# Substitutions in a minibinder against a Rothia helix-turn-helix protein

The target was a DNA-binding helix-turn-helix protein from Rothia.

Target sequence: MENGSAHKDWEHEFGASVAIFSALAHPLRLAIAHHLVERPHSVSELHSCLGISQPLASHHLRILREAHVIEGQQQGRATIYSLKDHHISHIVTDVHAHTKEQS

Starting binder sequence: SWSEREIKEALSYIAYLTDYAYEYFVVGGKSSGEAEKLKKAIAAKIVELALAVKKNTSDPMTLEDANNDLALADEILNS

All structures and binding effects described here were predicted by a model, and none was measured experimentally.

## 1. L11R/A15D

Both substitutions lay in binder helix 1, where L11 grazed the target's R62 and A15 rested against its I63. The pair gave a predicted gain and became the baseline.

D15 contacted target H59 and I63 and formed a salt bridge with R62, while R11 lay against that same arginine despite their like charges. Binder D65 and D69 lost their salt bridges to target R65 and R62, respectively, and D65 also lost a backbone hydrogen bond to R62. The new aspartate may have been a better partner for R62, though this variant alone could not separate the two substitutions.

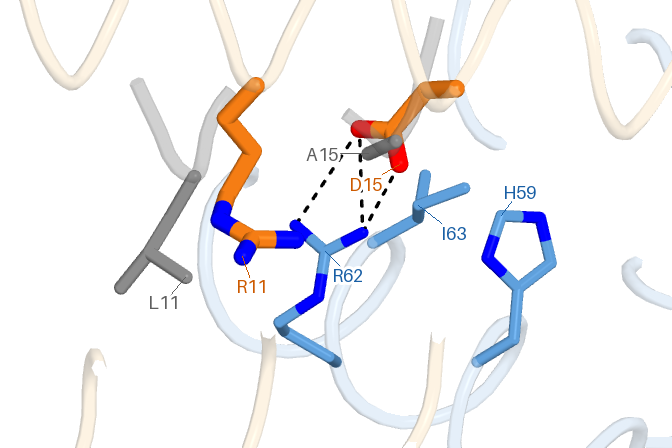
L11R/A15D near target H59, R62 and I63, with old side chains in gray, new ones in orange and target residues in blue. In every panel, a dashed line is a polar contact in that particular model; a bond that most other predictions lack is treated as absent in the text.

## 2. D15A

Restoring alanine removed the carboxylate paired with target R62 while leaving binder R11 in place. Predicted binding was weaker.

A15 touched only target I63. Binder D65 and D69 regained their salt bridges, and R11 found one with target E66, but these apparently did not make up for an acid seated between target H59 and R62. D15 stayed.

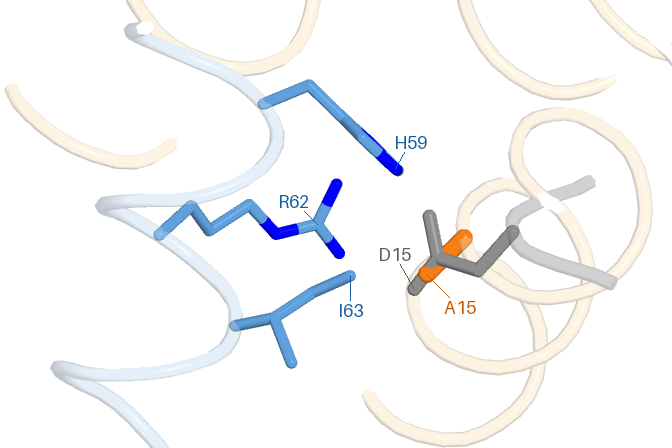
D15A beside target H59, R62 and I63.

## 3. E75Q

In binder helix 3, E75, which hydrogen-bonded to the target's loop residue S53, was exchanged for its neutral amide. The result was a large predicted loss.

Q75 still bonded to S53, although binder R11 came away from target R62. A charged acceptor may hold the serine more firmly, but the contacts did not explain the size of the effect.

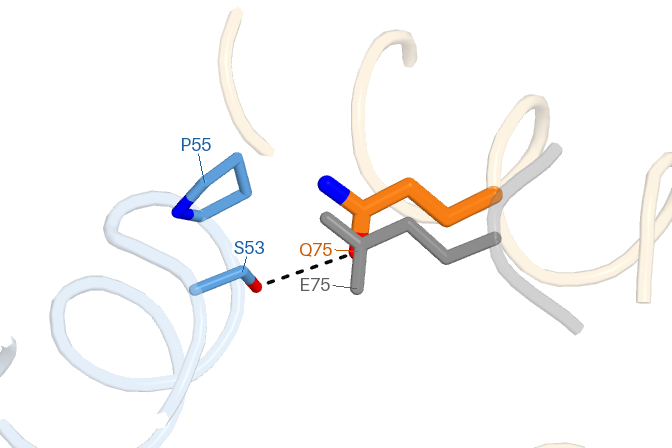
E75Q with target S53 and P55.

## 4. D19L

Leucine replaced D19 of helix 1, which made a salt bridge with target R29 and a hydrogen bond to target H59. This variant underperformed in silico.

L19 made neither interaction and only brushed target H26. New salt bridges from binder R11 and D65 to target E66 and R65 seemed insufficient to offset a hydrocarbon in this polar site.

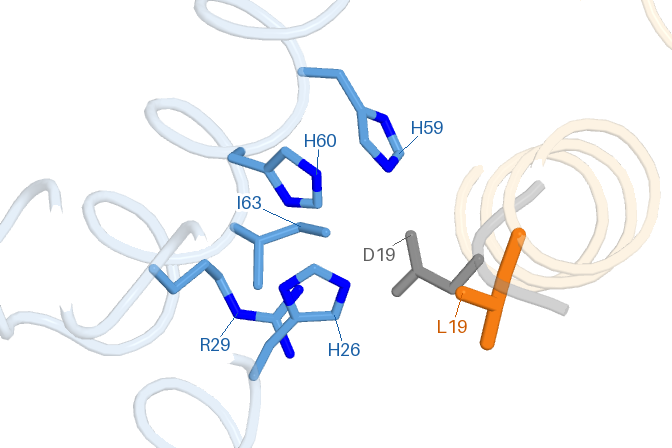
D19L among target H26, R29, H59, H60 and I63.

## 5. R11K

Binder R11, lying against target R62, was changed to lysine, preserving the charge. By the model, the variant was less likely to bind.

K11 left R62 for a salt bridge with target E66, and binder D69 paired with R62. Flat guanidinium groups can stack despite their charge, so arginine may have offered a contact that lysine could not reproduce.

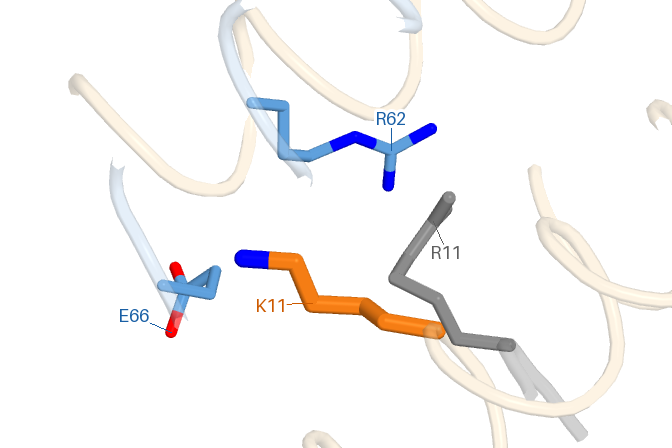
R11K near target R62 and E66.

## 6. A71H

A71 in helix 3, which touched target P55, was enlarged to histidine. Predicted binding was essentially unchanged, and the baseline kept alanine.

H71 met the same proline and gained no other partner, suggesting that there was room for a ring but little use for one.

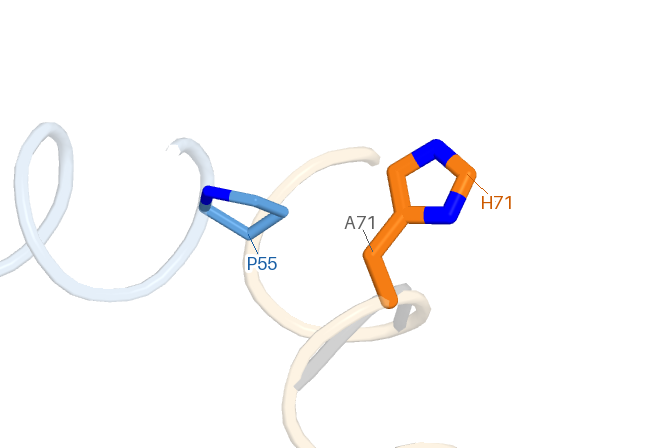
A71H next to target P55.

## 7. R11L/K30I

This variant restored leucine in place of R11, the neighbor of target R62, and put isoleucine at K30, a binder loop residue with no persistent target contact. Together they produced a predicted loss.

L11 lay against R62, and I30 stayed clear of the interface. Binder N68 lost its hold on target P55, while binder K8, D15 and D65 gained polar contacts with target E66, H59 and R65, respectively. The loss at P55 may have mattered most, but neither substitution could be blamed alone.

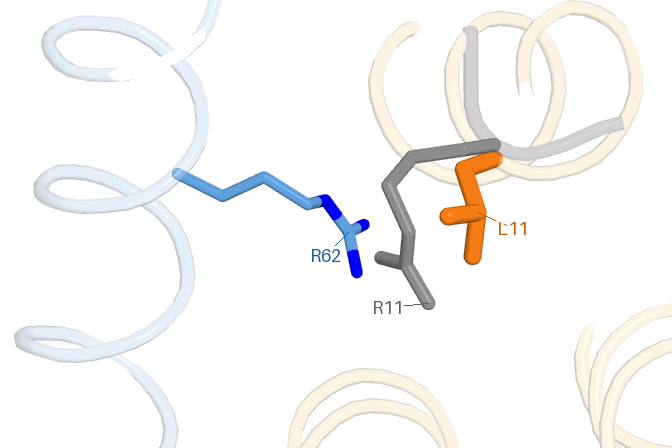
R11L near target R62, with the old binder superimposed on the new pose.

## 8. K30P

The same loop lysine, without a lasting partner on the target, was changed to proline. The variant outperformed the baseline in silico, and P30 was carried forward.

Proline made no regular target contact either, so the interface offered no explanation. Its restricted backbone may have steadied the loop and the adjoining helices.

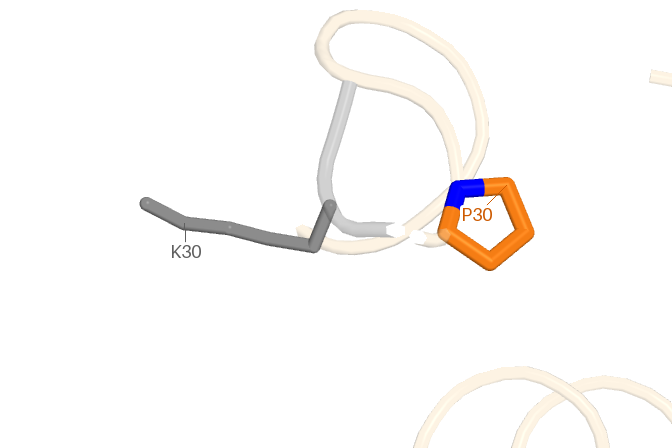
K30P in the binder loop, with no target residue near enough to show.

## 9. D15N/Y22W

Two helix 1 residues changed: D15, which paired with target R62 and touched H59 and I63, and Y22, which leaned on target L56. Predicted binding was much weaker.

N15 kept its packing but traded the salt bridge for hydrogen bonds to target R62 and E66, and W22 still met L56. R62 lost its contact with binder R11 and paired with binder D69. A cost for removing the charge would agree with D15A, though the bulky indole may also have contributed.

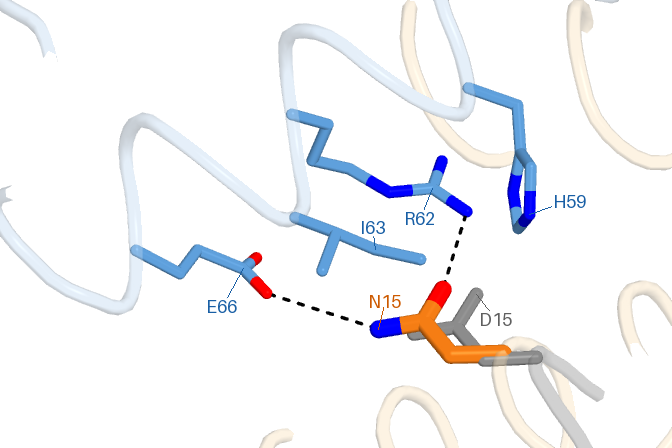
D15N with target H59, R62, I63 and E66.

## 10. T18I/K45R

T18 in helix 1 sat against target H59, whereas K45 in helix 2 had no consistent target contact. With isoleucine and arginine in their places, the design was more likely to bind, by the model, and became the baseline.

I18 still contacted H59, and R45 remained outside the interface. A larger nonpolar side chain might cover the histidine ring better, but a contribution from R45 could not be excluded.

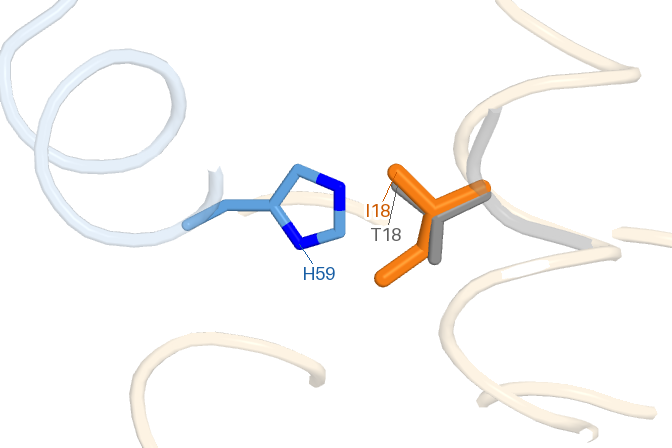
T18I against target H59.

## 11. Y22S/L72F

Serine replaced Y22, which touched target L56, and phenylalanine replaced L72 of helix 3, which spanned target P55, L56 and H59. A large predicted loss followed.

Both new residues reached only L56. Binder D19 lost its salt bridge to target R29 and binder N68 left target P55, although binder R11 and D15 gained polar contacts. Shrinking one side chain while enlarging another probably disturbed the fit around L56; their separate shares remained unknown.

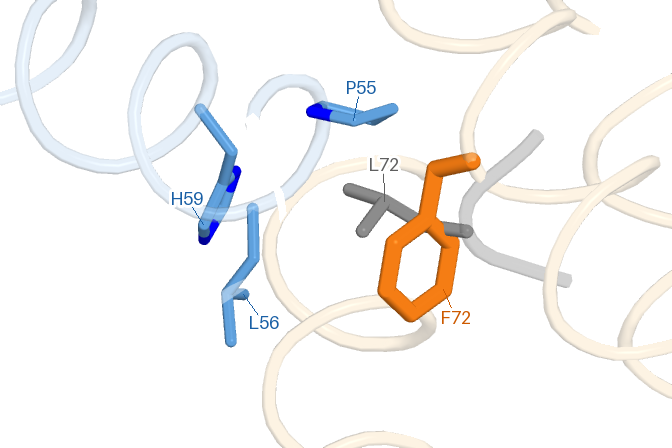
L72F beside target P55, L56 and H59.

## 12. Y22I

Here Y22, the aromatic neighbor of target L56, was changed alone to isoleucine. In silico, it underperformed the baseline.

I22 retained the contact with L56, so no lost partner accounted for the result. The tyrosine ring may cover that leucine more fully than a short, branched side chain can.

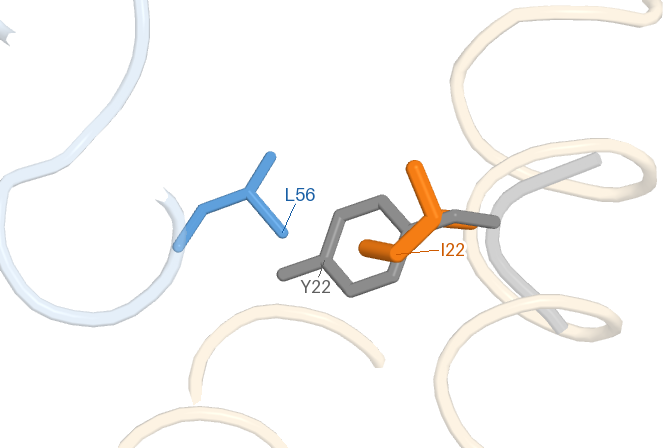
Y22I next to target L56.

## 13. N68Y

Tyrosine took the place of N68 in helix 3, which nestled against target P55 and hydrogen-bonded to its backbone. The model made this variant far less likely to bind.

Y68 touched target Q54, P55 and S58 and hydrogen-bonded to Q54, but the bond to the P55 backbone was gone. Binder R11 shifted from target R62 toward R65 and E66, and binder D15 gained a hydrogen bond to target H59. The small amide probably allowed a close fit that the ring disrupted.

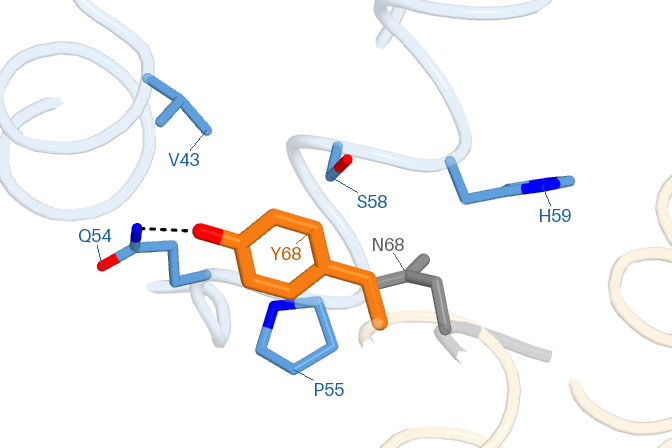
N68Y among target V43, Q54, P55, S58 and H59.

## 14. D19N/E75A

This pair neutralized two binder acids: D19, the partner of target R29 and H59, and E75, the partner of target S53. It underperformed by a wide margin in silico.

N19 kept the hydrogen bond to H59 but lost the salt bridge, and A75 no longer engaged the target. Binder R11 moved from target R62 to E66, while binder D65 paired with R62. Given the earlier single substitutions at both positions, each missing carboxylate plausibly contributed.

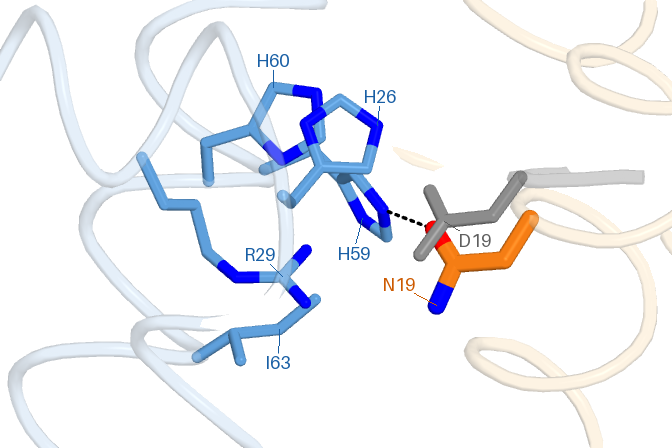
D19N with target H26, R29, H59, H60 and I63.

## 15. N68W

Binder N68, with its hydrogen bond to the backbone of target P55, was replaced by tryptophan. The predicted loss was large.

W68 spread across target Q54, P55 and S58 without a hydrogen bond, and binder R11 and D15 rearranged as they had with tyrosine. Both aromatics thus suggested that broader contact was a poor trade for a compact residue bonded to the backbone.

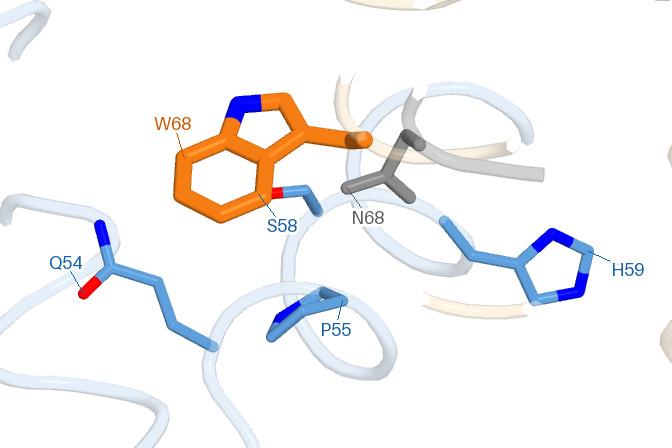
N68W beside target Q54, P55, S58 and H59.

## 16. D15P

Proline was introduced into helix 1 at D15, which contacted target H59, R62 and I63. Predicted binding weakened, and aspartate was retained.

Like alanine, P15 touched only I63, leaving R62 to pair with binder D65 and D69. The missing carboxylate was again a likely cause, and proline may also have strained the helix.

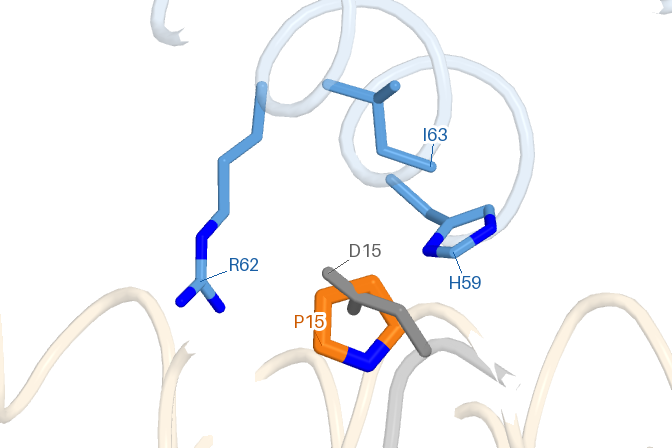
D15P near target H59, R62 and I63.

## The resulting design and what the target favored

The best design was variant 10, carrying L11R/A15D/T18I/K30P/K45R. Its predicted binding was much stronger than that of the starting binder, and its interface was modelled with confidence.

Final binder sequence: SWSEREIKEARSYIDYLIDYAYEYFVVGGPSSGEAEKLKKAIAARIVELALAVKKNTSDPMTLEDANNDLALADEILNS

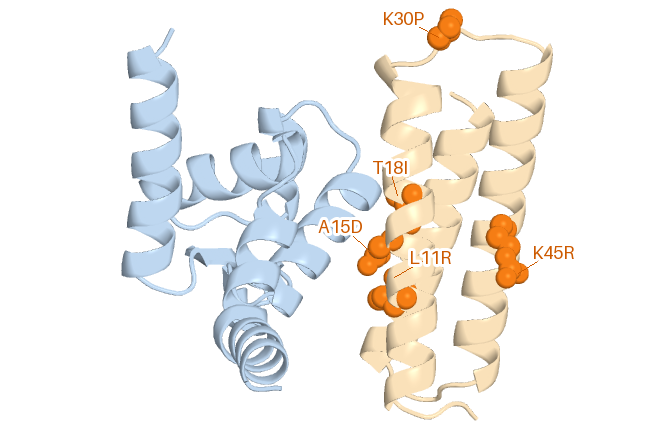
The final complex, with the target in pale blue, the binder in pale orange and side chains that differ from the start as orange spheres.

Binder helices 1 and 3 carried the interface. On helix 1, the predictions favored aspartates at 15 and 19, facing target R62 and R29 and both reaching H59. They preferred arginine to lysine at 11, and tyrosine to isoleucine at 22, against target L56. Isoleucine at 18 was favored in company with R45, the only way it was tested.

On helix 3, the predictions favored a compact asparagine at 68 for the backbone of target P55, and a charged glutamate at 75 for target S53. Leucine at 72 spanned target P55, L56 and H59, though it was never changed alone, and position 71 accepted alanine or histidine. Away from the interface, proline was preferred to lysine at loop position 30.

By the model, the changes to avoid were neutralizing the acids at 15, 19 and 75, placing a large aromatic at 68, and reshaping the side chains around target L56. Salt bridges gained elsewhere repeatedly failed to offset those predicted losses.